The binder covers a surface of the ribosomal silencing factor RsfS, from a Spirochaetota bacterium, where β-strands meet loops and short helices. It is an 82-residue minibinder with three helices.

Target sequence: MKGCKKVLDDTKAIDIVFLDLRDVNSYLDYFLICTGNSILHCKALAREVHKYFLEKGIKERSRTTTNSPWIVLDYNDIIIHIFTKETREFYQLERLWADAKQIELD

Starting binder: SSEEQKALDEVAIKIIEELLAKVNVSEEVKKEAVKKAEKATEKVMKEYLKKYGEEIPPEVRRGLMIVLFVNYLIMFLRKLNQ

Modelled complex:
């Protein structure tokens, strides 16, 4: 997942967080959470993530609409959440698992 | 705040509707997946609120419940669409 983080960082994603949930949750494996500064920026982030996984031969399991302040991309082992800043502050997803192992992102 | 909450609820509802629409299974199977996601959400929220409940405003609790439910729904629906 270093490559996915790099793609997000190169696309100027804000506050990228990668969580390993396997030790704290029975159903969830990994989260990658980031912020875009607008709906259009979030859409661009989603597009670049898709291109990255496509190049790696990793199949997208599902996604929500990219014209949204909250985009969810499901790549099986990892669920990627892309929020506008306001939406991220509202849901505070990473707060649920403050005890989860954070994976160091470069 | 109240207008922002309604707009965010609509975003969540739309996501849930999209997820359910993408699986080709009966409504009964969809209801079962929803029920499983609700149960998993309640268990996690109960544990979380025991640790932190006095520090969490009600609107934050609602947001956490919604986002948690969406994630569990994705997990449970994923297996139906294989």
């Amino acid at each position: 997942m270093k490559g996915c983080k790099k793609v997000l960082d190169d696309t100027k994603a804000i506050d990228i967080v990668f969580l390993d949930l396997r030790d704290v949750n029975s159903y969830l494996d990994y989260f990658l959470i980031c912020t875009g500064n607008s709906i259009l920026h979030c859409k661009a982030l989603a597009r670049e993530v898709h291109k990255y996984f496509l190049e790696k031969g990793i199949k997208e399991r599902s996604r929500t609409t990219t014209n949204s302040p909250w985009i969810v991309l499901d790549y099986n082992d990892i669920i990627i959440h892309i929020f506008t800043k306001e939406t991220r502050e509202f849901y505070q997803l990473e707060r649920l698992w403050a005890d989860a192992k954070q994976i160091e992102l470069d | 705040s109240s207008e922002e909450q309604k707009a965010l609820d609509e975003v969540a509802i739309k996501i849930i509707e999209e997820l359910l629409a993408k699986v080709n299974v009966s409504e009964e199977v969809k209801k079962e997946a929803v029920k499983k996601a609700e149960k998993a959400t309640e268990k996690v929220m109960k544990e979380y609120l025991k640790k932190y409940g006095e520090e969490i405003p009600p609107e934050v609790r609602r947001g956490l419940m919604i986002v948690l439910f969406v994630n569990y729904l994705i997990m449970f629906l994923r297996k139906l669409n294989q």

All structures and effects on binding described here come from computer prediction, not laboratory measurement. Each variant is made from, and compared with, the template, meaning the best design so far. Changes always refer to the binder, and target residues are identified as such.

## Variant 1

The change p.Leu64Gln, in helix 3, is computed to be favorable. Leucine lay against target Gln92 and Leu96; glutamine keeps the latter contact and hydrogen-bonds to the backbone of the former, suggesting that this site accommodates a polar tip. The variant becomes the template.

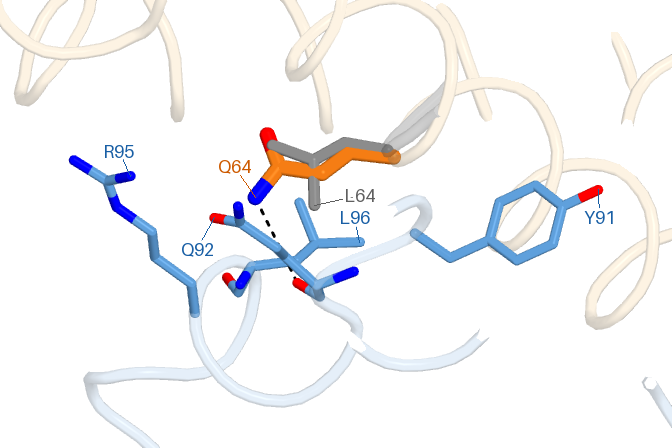
The change p.Leu64Gln near target Gln92 and Leu96, with the old side chain gray, the new one orange and target residues blue. Dashes in these pictures mark polar contacts in a single prediction; only those that persist from model to model count as bonds in the text.

## Variant 2

With p.Leu19Met, p.Lys22Tyr and p.Tyr72Leu, predicted affinity is essentially unchanged. In helix 1, methionine adds target Val72 to its Thr64 contact, while tyrosine lies along target Arg61 to Arg63 in place of lysine's backbone hydrogen bond. In helix 3, leucine gives up a hydrogen bond to target Asn25. Gains and losses may cancel, and the template stands.

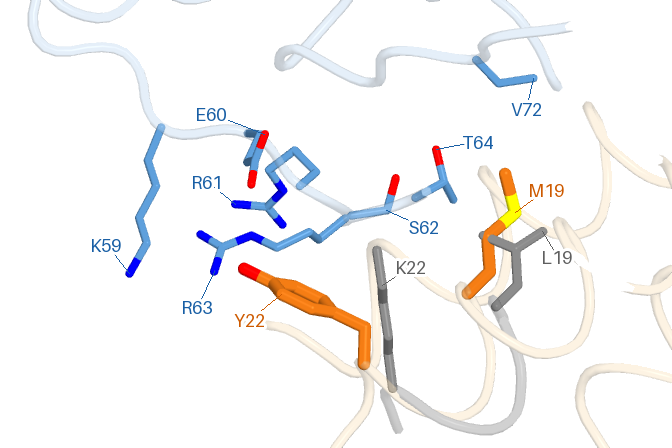
The changes p.Lys22Tyr and p.Leu19Met beside target Arg61, Ser62, Arg63, Thr64 and Val72.

## Variant 3

Predicted affinity rises with p.Val44Phe in helix 2. Valine only grazed target Asn25 and Trp97, whereas the larger ring rests on target Leu96 and Trp97, probably covering hydrophobic surface that valine could not reach. This change is carried forward.

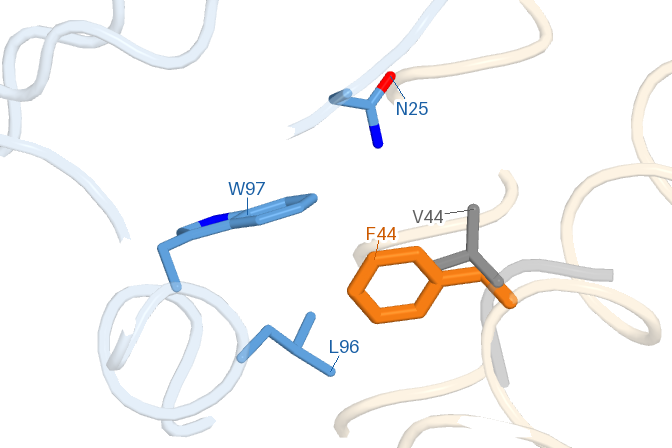
The change p.Val44Phe with target Asn25, Leu96 and Trp97.

## Variant 4

The pair p.Val60Lys and p.Tyr72Phe, both in helix 3, underperforms in silico. Lysine exchanges packing against target Gln92 for a hydrogen bond to the target Glu89 backbone. Phenylalanine retains no stable contact where tyrosine engaged target Asn25, Tyr27 and Leu28. Either change could be responsible, and neither is kept.

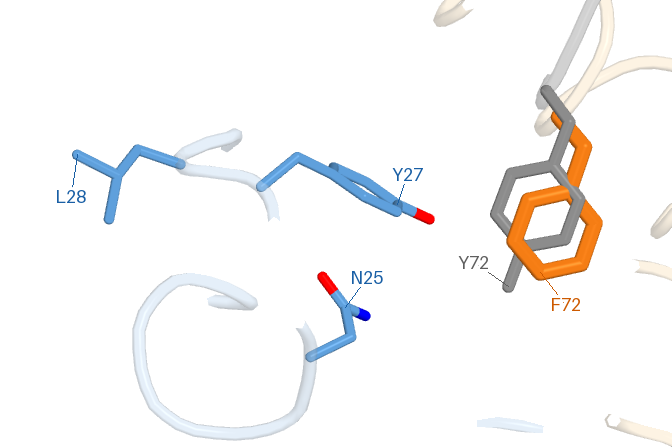
The change p.Tyr72Phe near target Asn25, Tyr27 and Leu28.

## Variant 5

On its own, p.Tyr72Phe is computed to be unfavorable. The ring still meets target Asn25 and Tyr27 but leaves Leu28, and without a hydroxyl it cannot hydrogen-bond to Asn25. That bond may help seat the ring in this template, which is retained.

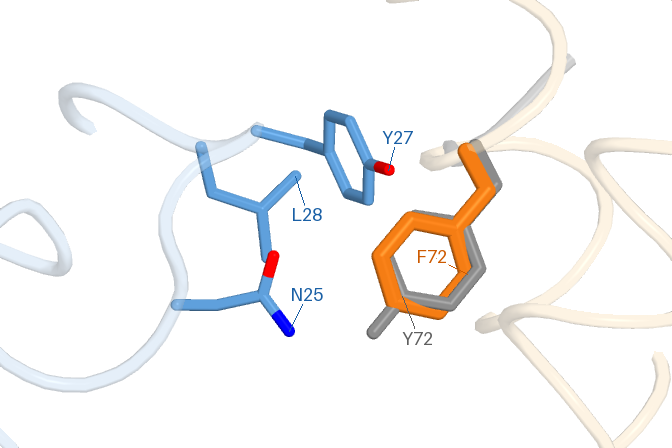
The lone change p.Tyr72Phe with target Asn25, Tyr27 and Leu28.

## Variant 6

Combining p.Asn71Pro and p.Phe76Leu in helix 3 is computed to be neutral. Proline preserves packing against target Leu28 and Phe31 but forfeits asparagine's hydrogen bond to target His81. Leucine scarcely reaches target Tyr27, on which phenylalanine rested. These losses appear tolerable together, but the template stays.

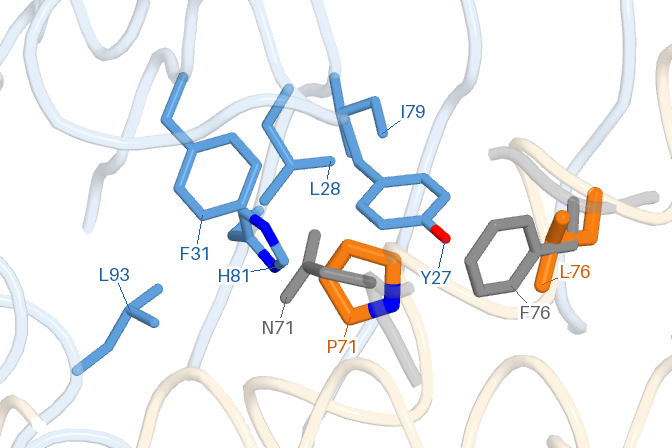
The changes p.Asn71Pro and p.Phe76Leu near target Tyr27, Leu28, Phe31 and His81.

## Variant 7

Predicted affinity falls with p.Ala12Val in helix 1. Alanine only brushed target Trp70 and Tyr91. Valine packs against the tryptophan, but binder Val11 loses its own contact there, and binder Leu8 loses a backbone hydrogen bond to target Tyr91. The branched side chain may crowd its neighbors, and it is discarded.

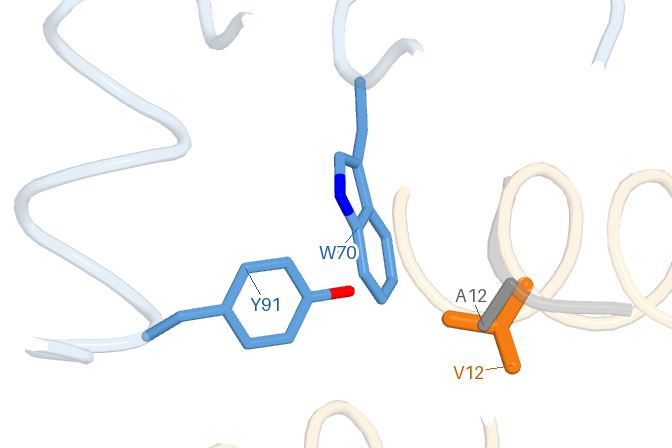
The change p.Ala12Val facing target Trp70 and Tyr91.

## Variant 8

A variant carrying p.Phe76Tyr in helix 3 and p.Gln82Leu at the C-terminus underperforms in silico. Either ring lies against target Tyr27, and either terminal residue only skims target Arg61, so these contacts do not explain the result. Elsewhere, binder Tyr72 leaves target Leu28. The template is unchanged.

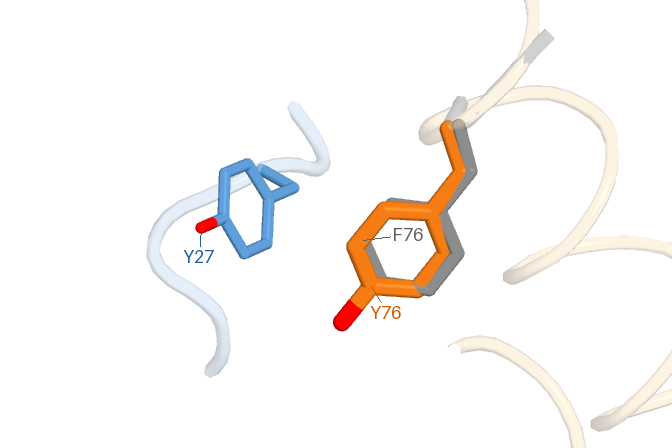
The change p.Phe76Tyr beside target Tyr27.

## Variant 9

Together, p.Glu4Phe and p.Asn71Pro outperform the template in silico. Near the start of helix 1, glutamate had no persistent partner, while phenylalanine lies against target Glu86 and Phe90. Proline again keeps target Leu28 and Phe31 and drops the His81 hydrogen bond. Added aromatic packing is a plausible cause, although neither change is isolated. Both enter the template, even though binder Gln64 loses its bond to the target Gln92 backbone.

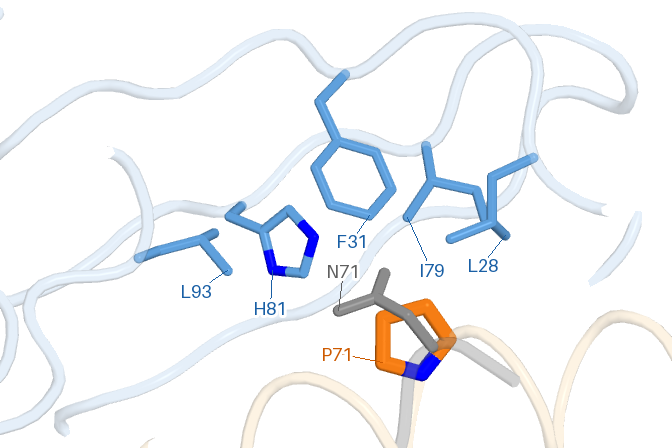
The change p.Asn71Pro near target Leu28, Phe31 and His81.

## Variant 10

The helix 2 change p.Ala40Glu leaves predicted affinity about level. Glutamate contacts target Tyr27 as alanine did, and its charge finds no partner, so it seems to add little. Alanine is retained.

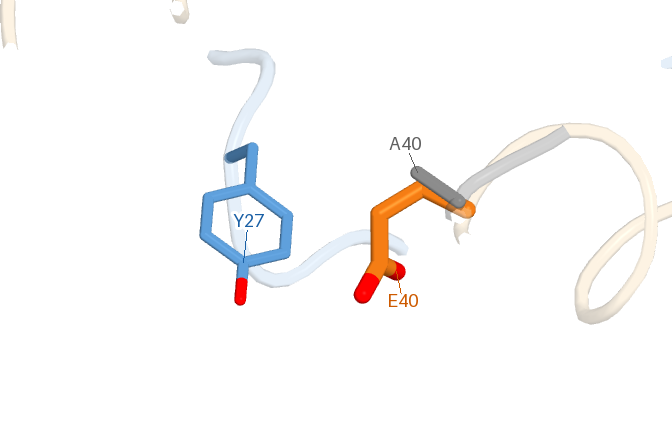
The change p.Ala40Glu next to target Tyr27.

## Variant 11

With p.Tyr52Arg, p.Leu68Gln and p.Tyr72Phe, predicted affinity rises. In helix 2, arginine loses tyrosine's hydrogen bond to target Asp99 and sits near the like charge of target Arg95. In helix 3, glutamine keeps leucine's packing against target Trp97 and adds a hydrogen bond to it, while phenylalanine holds target Tyr27 and Leu28 but releases Asn25.

The new hydrogen bond may outweigh the losses, but credit cannot be assigned. Since p.Tyr72Phe alone was computed to be unfavorable earlier, its cost is either offset or dependent on context. All three changes are carried forward.

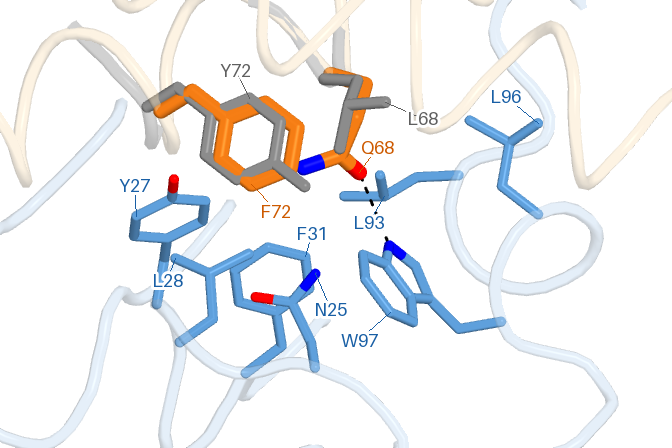
The changes p.Tyr72Phe and p.Leu68Gln with target Asn25, Tyr27, Leu28 and Trp97.

## Variant 12

The combination of p.Ala12Val, p.Leu19Ser and p.Arg52Pro is computed to be strongly unfavorable. No reliable complex is predicted, so new contacts are unknown. Serine shortens a side chain that rested on target Thr64, proline could distort helix 2, and valine may again crowd helix 1. None is kept.

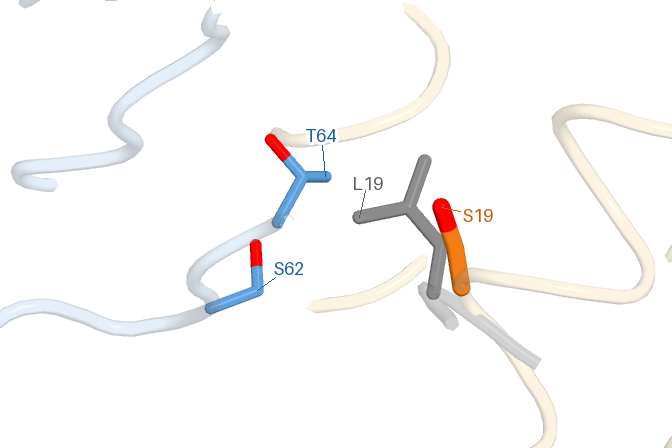
The change p.Leu19Ser near target Ser62 and Thr64, with the variant superimposed on the template's pose.

## Variant 13

For p.Leu19Glu, p.Arg52Asn and p.Val70Thr, predicted affinity falls sharply. The binding arrangement is again uncertain. Glutamate puts a charge where leucine met target Thr64, and threonine adds a hydroxyl where valine, in helix 3, met target Trp70 and Val72. Polarity at these nonpolar contacts may be costly, though asparagine could also contribute. The template stands.

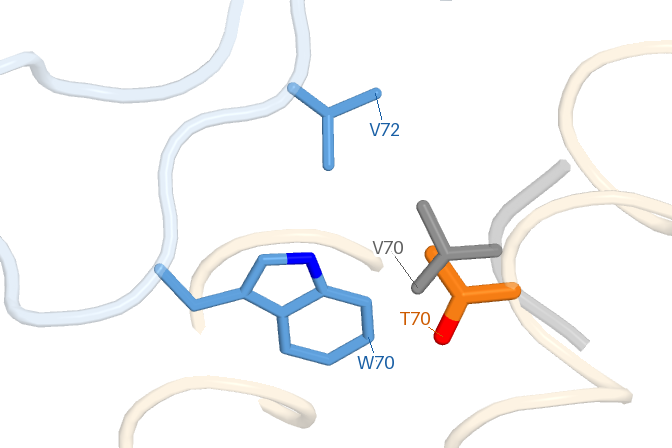
The change p.Val70Thr beside target Trp70 and Val72.

## Variant 14

The single change p.Met45Ala, in helix 2, underperforms by a wide margin in silico. Methionine reached target Leu96, which alanine cannot, and binder Val70 also loses target Val72. The long side chain probably supports the interface and perhaps the binder's own fold, and it is retained.

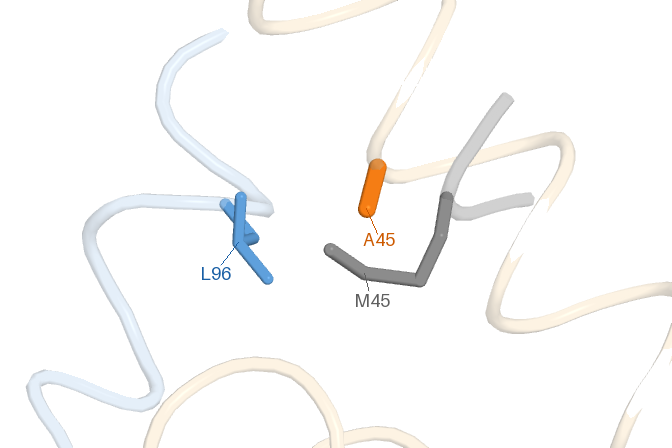
The change p.Met45Ala opposite target Leu96.

## Variant 15

Predicted affinity falls steeply with p.Glu59Trp in helix 3. Tryptophan packs against target Phe90, which glutamate hardly reached, while binder Lys14 loses target Thr65. These contacts do not account for so large an effect. Glutamate stays.

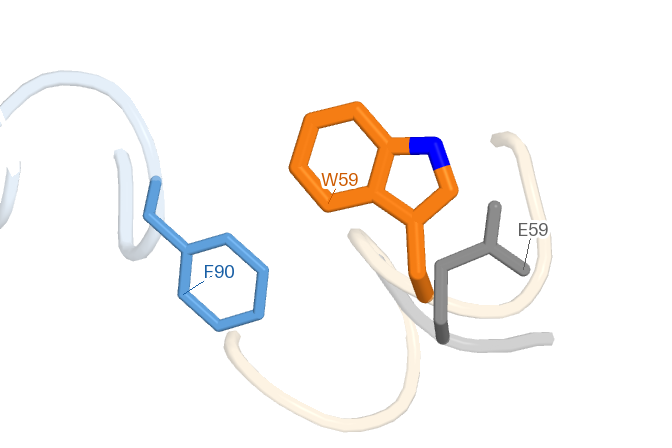
The change p.Glu59Trp next to target Phe90.

## Variant 16

The set p.Phe44Ile, p.Val67Asn and p.Phe72Tyr is computed to be unfavorable. Isoleucine keeps target Trp97 but loses Leu96. Asparagine, in helix 3, loses target Phe83 and places an amide among target Trp70, Tyr91 and Leu93. Tyrosine regains its hydrogen bond to target Asn25, which apparently cannot offset the poorer hydrophobic fit. The set is not adopted.

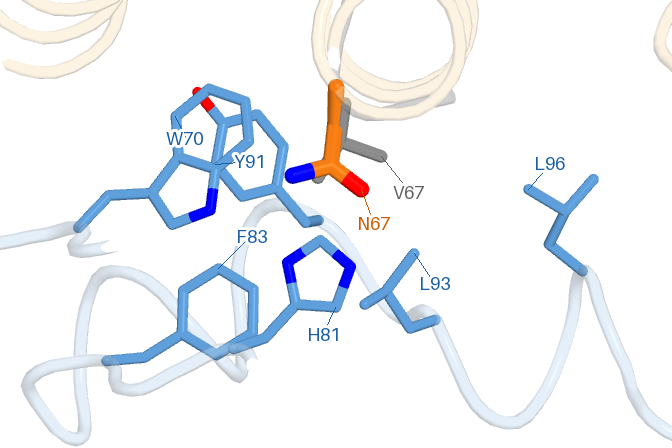
The change p.Val67Asn amid target Trp70, Phe83, Tyr91 and Leu93.

## Variant 17

With p.Ile15Val and p.Arg78Ile, the design underperforms severely in silico. The model cannot place it with confidence. In the template, isoleucine in helix 1 spans target Thr64 and Trp70, and arginine in helix 3 forms a salt bridge with target Asp74 and a hydrogen bond to the target Asn76 backbone. Valine has less reach and isoleucine can make neither polar bond, so either could be at fault. Both are discarded.

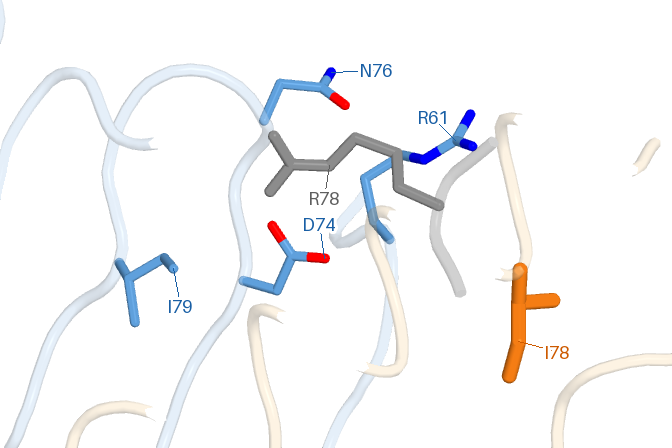
The change p.Arg78Ile near target Arg61, Asp74 and Asn76, with the variant superimposed on the template's pose.

## The final design and the target's preferences

Variant 11 is the best overall, far outperforming the starting binder in silico with a confidently predicted interface. It carries p.Glu4Phe, p.Val44Phe, p.Tyr52Arg, p.Leu64Gln, p.Leu68Gln, p.Asn71Pro and p.Tyr72Phe.

Final binder: SSEFQKALDEVAIKIIEELLAKVNVSEEVKKEAVKKAEKATEKFMKEYLKKRGEEIPPEVRRGQMIVQFVPFLIMFLRKLNQ

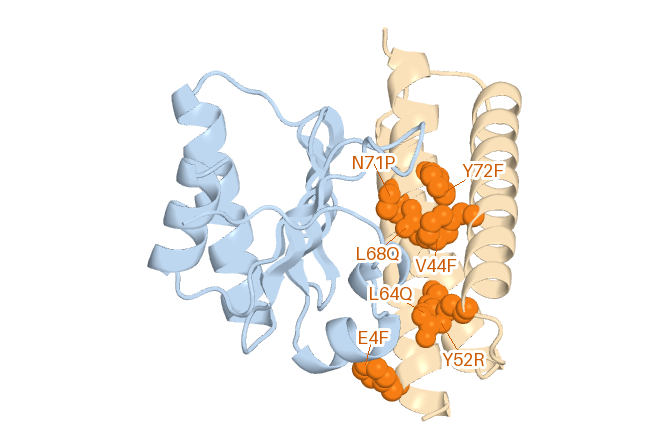
The final complex, with the target pale blue, the binder pale orange and side chains that differ from the start as orange spheres.

The predictions favor large hydrophobic side chains over target Leu96 and Trp97. Binder Phe44 and Met45 are each supported by a single change, as is the neighboring polar Gln64. Binder Gln68 against target Trp97 and Phe4 against target Phe90 belong to favorable combinations.

With less direct evidence, the predictions favor nonpolar residues at binder positions 15, 19, 67 and 70, around target Thr64 and Trp70, and arginine at 78 opposite target Asp74. Binder positions 72, 75 and 76 cover target Tyr27 and Leu28 with aromatic or aliphatic side chains, and the need for a hydroxyl at 72 remains unsettled.

They argue against shortening binder Met45, making the central contacts polar, or placing valine at binder position 12 or tryptophan at 59, where an added contact comes with lower predicted affinity.